Replacements in a minibinder against RNA methyltransferase H

The target is ribosomal RNA large subunit methyltransferase H from Helicobacter.

Target sequence: MIINLYSIGKNDLFADFYSKIIQQCRAFGTTLKLLDIFTPQIAKAQQQSYQQAQKSYTQAFAKFLSPHSYALHPDGKTLDSLQFAQILQDQSEVSFFIGGAYGFEKDFLEQTRSVSLSPLTLSHQIAKVVLCEQIYRGLSINAAHPYHK

Starting binder: DMLLDLLIELYAKFRRLAREQRERRRRGESSATEEDLEQNEEDIAFVGRWIERLEAERAALAAEGKSYLGPESRVFLFEALGRAAIGIDRIESN

This is the structural model for those sequences.
């Protein structure tokens, strides 16, 4: 399957970790694609207001929206590892979205399914690390416990 | 647990960076206040305690035959990640 992770941000100190996870996902027949988006439009909007920042994230993500789109949000549905693994079942492509520092617009959240990986509020960089690990963990669970169509 | 292994490697990197910064400051190769030198010692001690704790968690997981930490232990790992990221960024920015 294809798993896309779209995030608002720049390169971070976990690049080697992401590379390891990407390579290990291939053992499950899965292509994990990470795209970090940080444009001058986003940088400018973040200096202007909450609402402009959130709108810039929506604009950056709009062309990537699909029927199987999940937004990481603190108020989203909290999933355990088994529930998260179910997201990765019976799908050819799944997309995850991590917003910038100001979070998501309501309109964007309405076009996605909101999920949470922790009761704690995580920085977007830590959320990205945790999501990558959770994806690998979910693929491992599904490989050990094959599902039926 | 890949996250636990990442954390152990990350804290080892944090300790190396903190020790290298301390040595540069002791040699006069960068400016440092007394507070900066105290921060270096606190970072090194803090990282040492975290490495011991993380290695103990990995050993306990292996002893129980589990591949994954439970939900409460994962919150602990998230806190450890945040602290390491802040500490490394502070050192690399100086």
């Amino acid at each position: 399957m294809i798993i896309n992770l779209y995030s608002i941000g720049k390169n971070d100190l976990f690049a080697d970790f992401y590379s390891k996870i990407i390579q290990q996902c291939r053992a499950f027949g899965t292509t994990l694609k990470l795209l970090d988006i940080f444009t001058p439009q986003i940088a400018k909007a973040q200096q202007q207001s909450y609402q402009q920042a959130q709108k810039s994230y929506t604009q950056a993500f709009a062309k990537f929206l699909s029927p199987h789109s999940y937004a990481l949000h603190p108020d989203g549905k909290t999933l355990d590892s088994l529930q998260f693994a179910q997201i990765l079942q019976d799908q050819s492509e799944v997309s995850f979205f991590i917003g910038g520092a100001y979070g998501f617009e309501k309109d964007f959240l309405e076009q996605t399914r909101s999920v949470s990986l922790s009761p704690l509020t995580l920085s977007h960089q830590i959320a990205k690390v945790v999501l990558c690990e959770q994806i690998y963990r979910g693929l491992s669970i599904n490989a050990a416990h094959p599902y039926h169509k | 647990d890949m996250l636990l292994d990442l954390l152990i490697e990350l804290y080892a990197k944090f300790r190396r960076l903190a020790r290298e910064q301390r040595e540069r400051r002791r040699r006069g190769e960068s400016s440092a206040t007394e507070e900066d030198l105290e921060q270096n010692e606190e970072d090194i001690a803090f990282v040492g305690r975290w490495i011991e704790r993380l290695e103990a968690e990995r050993a306990a997981l292996a002893a129980e035959g589990k591949s994954y930490l439970g939900p409460e232990s994962r919150v602990f790992l998230f806190e450890a990640l945040g602290r390491a990221a802040i500490g490394i960024d502070r050192i690399e920015s100086n």

All structures and binding outcomes here are computed predictions, not laboratory measurements.

We begin with the binder's E9, in helix 1, which grazes target K20. Is E9->R an improvement over the starting design? Yes, predicted binding improves, and this becomes the baseline, the design that later steps build on. R9 has no steady partner, but binder L3 now meets target F17 and binder A85 meets target F14, while binder L81 leaves target F14 and I126. The benefit may therefore be indirect.

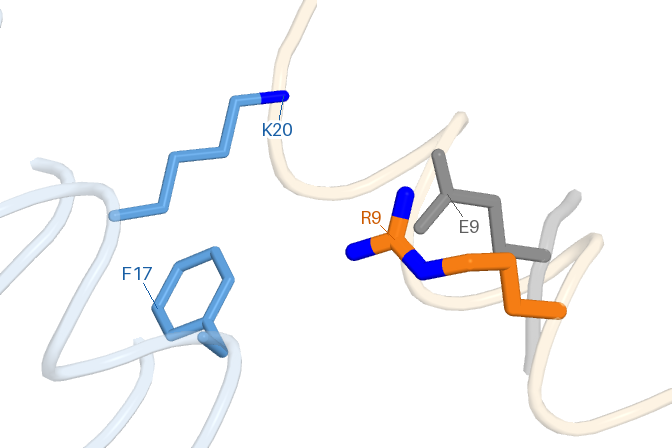
E9->R near target F17 and K20, with the old side chain gray, the new one orange and target residues blue. Dashes in these pictures mark polar contacts in a single prediction; the description keeps to bonds found in a majority of the models.

Binder L69, in a loop, has no steady contact, while I88 in helix 3 rests on target L13. What does L69->W + I88->W do to the interaction? It loosens the predicted interaction greatly, and the baseline stays. The variant cannot be placed reliably on the target, so excess bulk is only a guess.

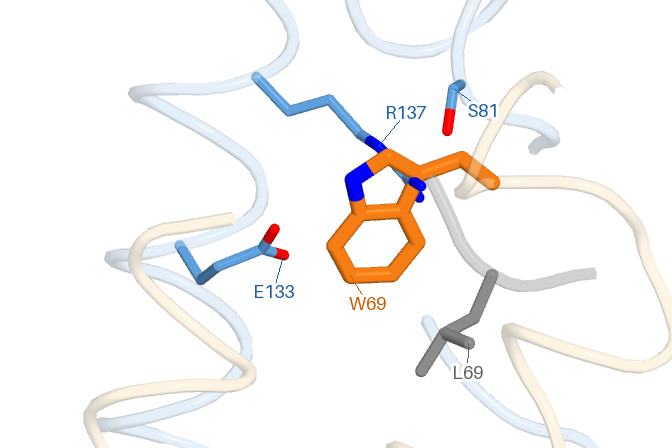
L69->W laid onto the baseline's pose, with target S81, E133 and R137.

Is there any binding penalty from L69->P + I88->N, at the same two positions? Yes, a large predicted one. Neither new residue holds a contact, and although binder D89 reaches target L13, binder Y68 and V75 lose target R137 and P119, respectively. Asparagine may be too polar for L13, or proline may distort the loop.

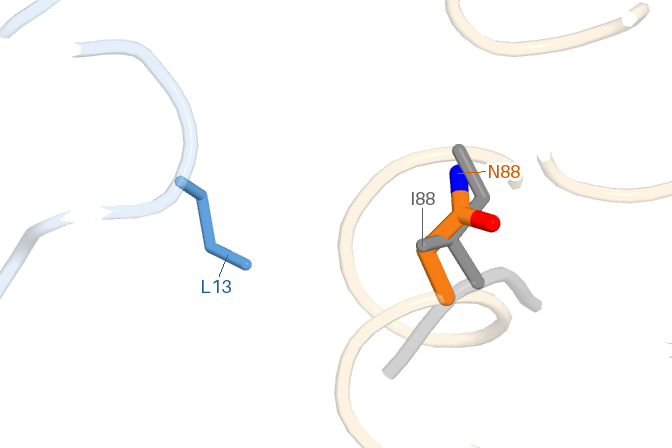
I88->N beside target L13.

In helix 1, binder L6 lies against target F14 and F17, and binder L10 against target L13 and F14. Does L6->K + L10->I weaken or strengthen the grip? It weakens the modelled grip. Both keep their partners, and K6 even adds a salt bridge to target D16 and a hydrogen bond to the backbone of target L13. Perhaps burying a charge beside aromatic rings costs more than those bonds repay.

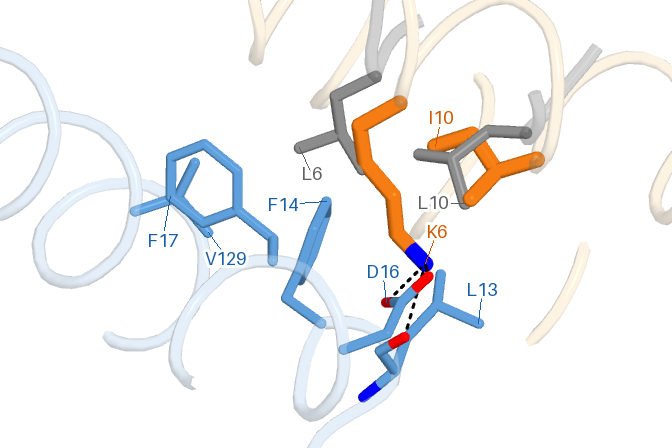
L6->K + L10->I among target L13, F14, D16 and F17.

In helix 3, binder V75 touches target P119 and L120, and binder F78 touches target S118, L122 and V130. Does V75->Y + F78->I improve on the baseline? No, it is predicted to be on par and is not kept. Y75 retains its partners, and I78 meets target L120 and V130, suggesting that this patch tolerates different hydrophobic shapes.

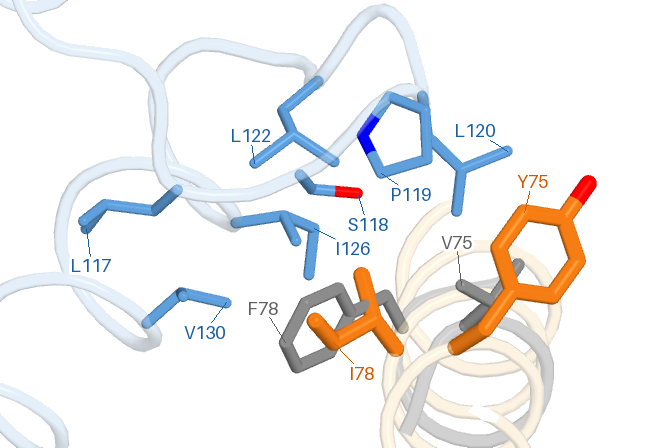
V75->Y + F78->I with target S118, P119, L120, L122 and V130.

Binder L3, early in helix 1, leans on target F17 and E133, and binder V75 still touches target P119 and L120. What does L3->H + V75->I do? It sharply loosens the computed interaction, leaving no dependable placement. Since position 75 accepts tyrosine in the previous pair, the more polar histidine is the likelier cause, though it is not tested alone.

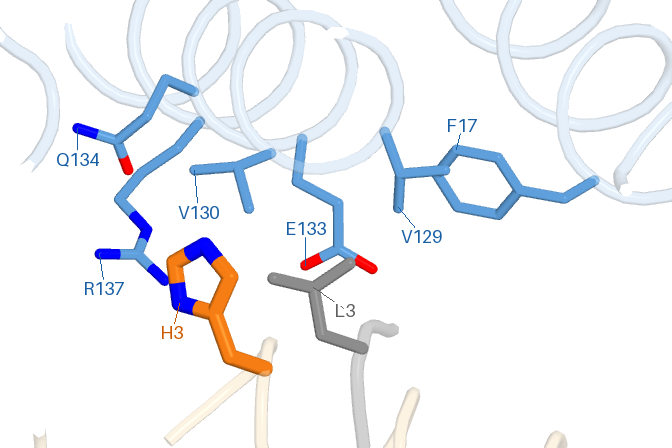
L3->H with target F17, V129 and E133.

Binder I51, in helix 2, has no steady target contact, and A85 in helix 3 touches target F14. Any penalty from I51->V + A85->Q? None; it is a predicted bonus, and both join the baseline. Q85 keeps target F14, while binder M2 loses target F17. Glutamine's longer reach may help, but the contacts do not show which replacement matters.

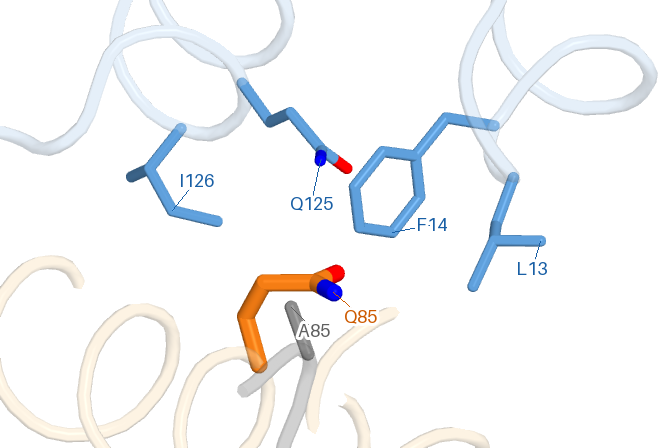
A85->Q with target L13, F14, Q125 and I126.

Binder Y68, in the loop, and R74, in helix 3, both lie against target R137, and R74 forms a salt bridge with target E133. Does Y68->E + R74->D strengthen or weaken the grip? It greatly weakens the predicted grip. E68 has no steady contact, and D74 pairs with target R137 instead of E133. Relieving the repulsion between arginines apparently cannot repay the lost bridge and packing.

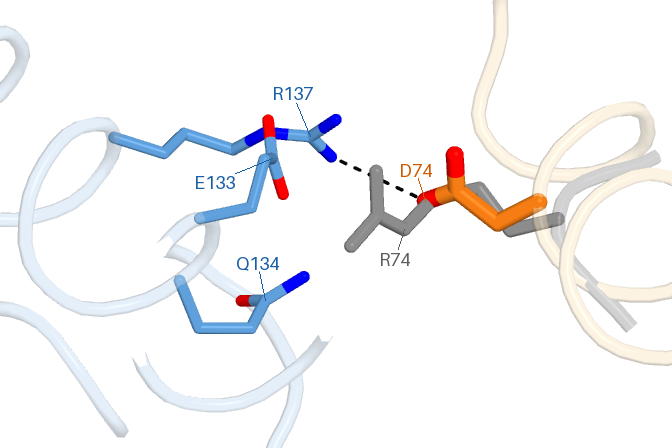
R74->D with target E133, Q134 and R137.

At the binder's tip, D1 forms a salt bridge with target R137 while sitting near the like-charged target E133. Binder M2 nestles against target I21 and Y136. Is D1->K + M2->V an improvement? No, it is a large setback in predicted binding. K1 finds no partner, and V2 reaches only target F17. The broken bridge, the shorter side chain at position 2, or both could be responsible.

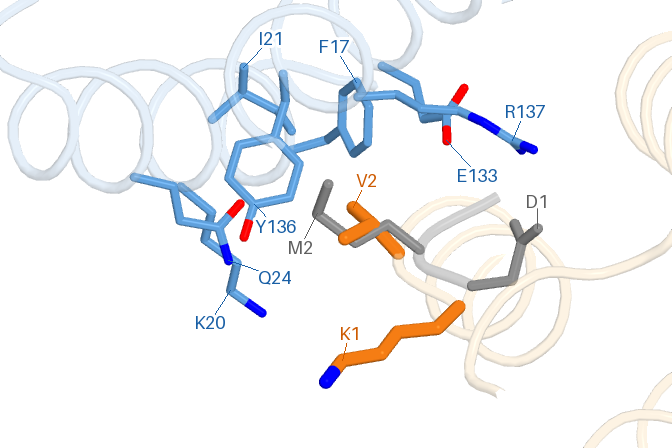
D1->K + M2->V with target F17, I21, E133, Y136 and R137.

Return to binder L3, against target F17 and E133. What does L3->K alone do to the interaction? It loosens the modelled interaction severely, and no reliable bound arrangement emerges. A nearby glutamate might seem to invite lysine, but the site probably needs leucine's nonpolar bulk.

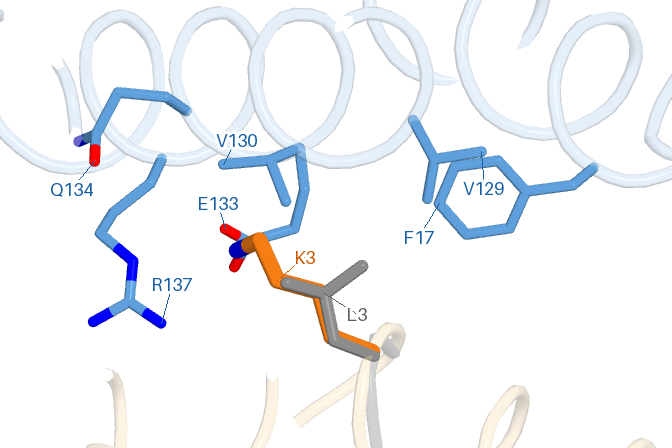
L3->K laid onto the baseline's pose, with target F17, V129 and E133.

Binder F78 still covers target S118, L122 and V130, while binder E92, late in helix 3, lacks a steady partner. Does F78->I + E92->R carry a penalty? No, it brings a predicted gain, and both enter the baseline. I78 keeps only target V130, and R92 brushes target L13. Hydrogen bonds appear from binder R74 to target Q134 and from binder D89 to target Q125. The smaller I78 may let the helix settle, or the charge reversal may help; neither is isolated.

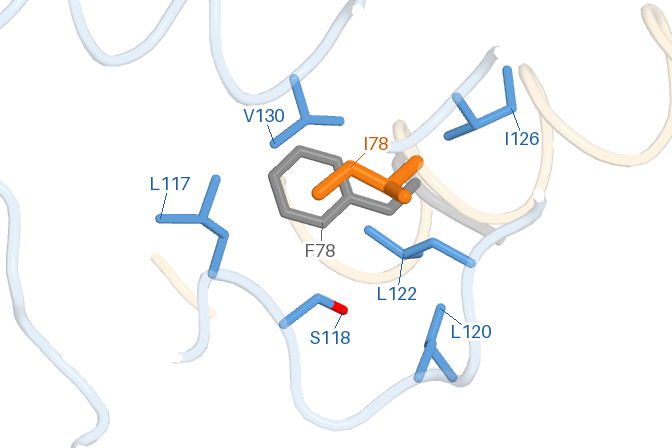
F78->I with target S118, L122 and V130.

Binder D89, in helix 3, now has that hydrogen bond to target Q125. Does D89->F weaken or strengthen the grip? It weakens the computed grip. F89 finds no steady contact, and binder I88 slips off target L13. The likely cost is a polar bond that phenylalanine's ring cannot replace.

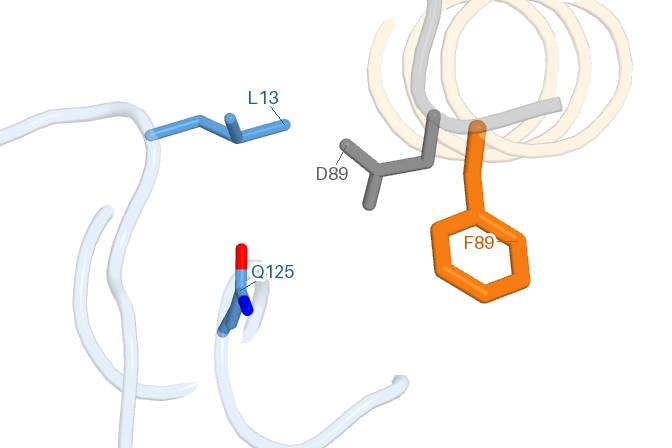
D89->F with target L13 and Q125.

Binder L10 touches target F14, and binder R74 bonds with target E133 and Q134. Is L10->V + R74->D better than the baseline? No, it is predicted to be far worse. V10 keeps its partner, but D74 again turns to target R137, and binder V75 loses target P119 and L120. With R74->D shared by two poor variants, it is the stronger suspect.

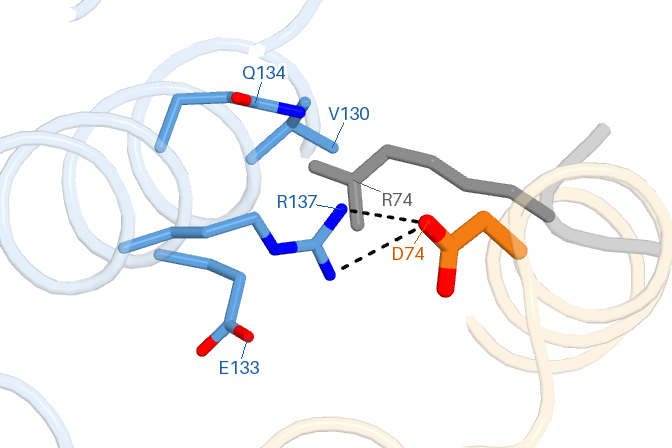
R74->D with target V130, E133, Q134 and R137.

With binder D1 bridging to target R137 and binder L10 on target F14, what does D1->R + L10->M do? It loosens the predicted interaction a great deal. M10 stays on target F14, while R1 has no steady partner. As with lysine, a positive charge at position 1 forfeits the bridge, which plausibly contributes.

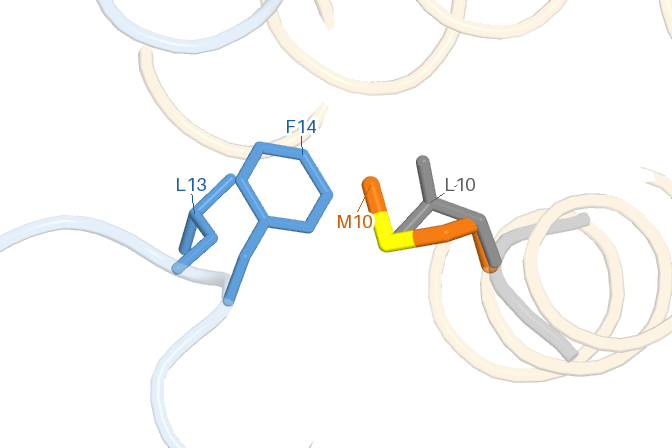
L10->M with target L13 and F14.

Binder L3 now rests on target E133, and binder L6 on target F14 and F17. Any penalty from L3->Y + L6->Y? Yes, a heavy one is predicted. There is no trustworthy structure to inspect, but two larger rings with polar tips may crowd this face of helix 1.

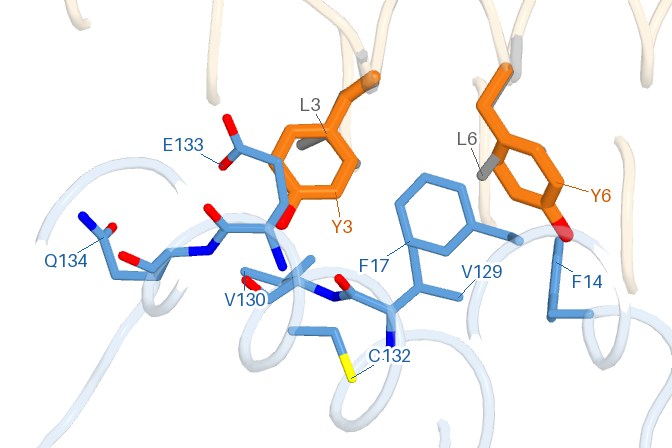
L3->Y + L6->Y laid onto the baseline's pose, with target F14, F17 and E133.

Binder L6 spans those same two target rings, and binder R92 skims target L13. Does L6->A + R92->D strengthen or weaken the grip? The modelled grip is much weaker. A6 reaches only target F17, D92 has no steady contact, and binder D89 loses target Q125. Alanine probably leaves a gap, though the charge reversal may also matter.

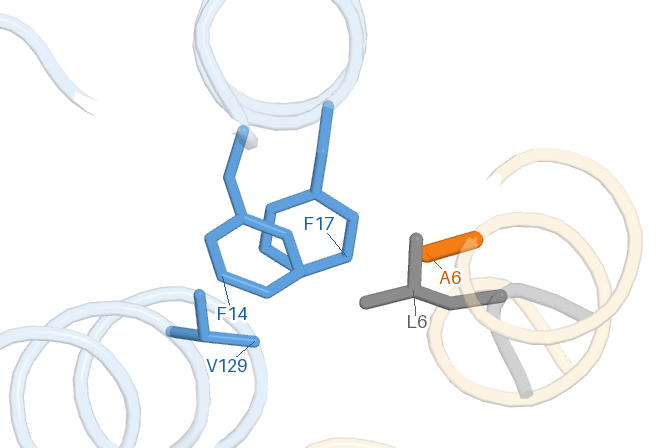
L6->A with target F14, F17 and V129.

Binder L3 lies against target E133, and binder E79, in helix 3, just reaches target L120. Is L3->V + E79->H an improvement? No, predicted binding falls steeply. Both contacts survive, but the hydrogen bonds to target Q134 and Q125 disappear. The shorter valine may shift how the binder sits, although histidine could share the blame.

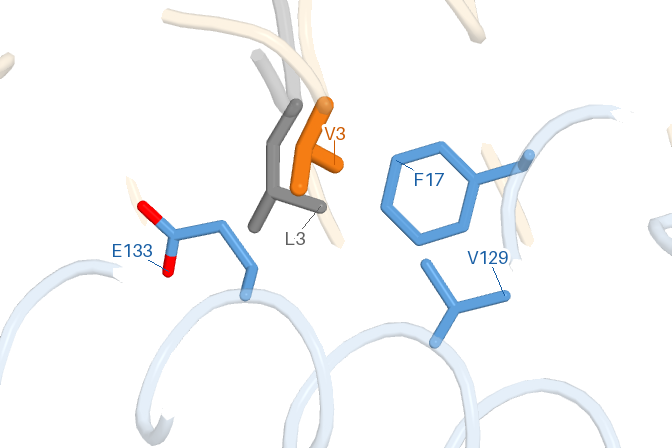
L3->V with target F17, V129 and E133.

The best design carries E9->R + I51->V + F78->I + A85->Q + E92->R. It is predicted to bind far better than the start, with a confidently modelled interface.

Final binder: DMLLDLLIRLYAKFRRLAREQRERRRRGESSATEEDLEQNEEDIAFVGRWVERLEAERAALAAEGKSYLGPESRVFLIEALGRAQIGIDRIRSN

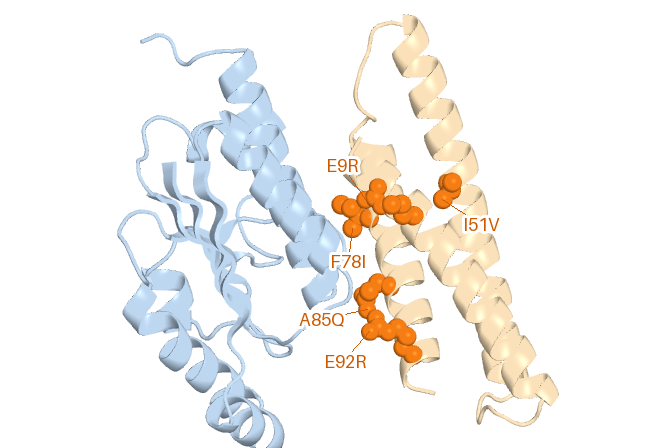
The final complex, with the target pale blue, the binder pale orange and side chains that differ from the start as orange spheres.

So what does this target want? The predictions favor a nonpolar face on binder helix 1: M2 against target F17, I21 and Y136, and leucines at positions 3, 6 and 10 along target E133, F17 and F14. On helix 3, they favor hydrophobic side chains at 75 and 78 for target P119, L120 and V130, with some freedom of shape, and isoleucine at 88 for target L13.

Around this packing, they favor specific polar partners: binder D1 for target R137, binder R74 for target E133 and Q134, and binder D89 for target Q125. Binder Q85 also hydrogen bonds to target S123 in the final model, and arginine is preferred to glutamate at binder position 9.

Single replacements argue against lysine at binder position 3 and phenylalanine at 89. Paired ones suggest, less certainly, avoiding other departures from leucine at 3 or 6, a positive charge at 1 and a negative charge at 74, even where a replacement offers a new salt bridge.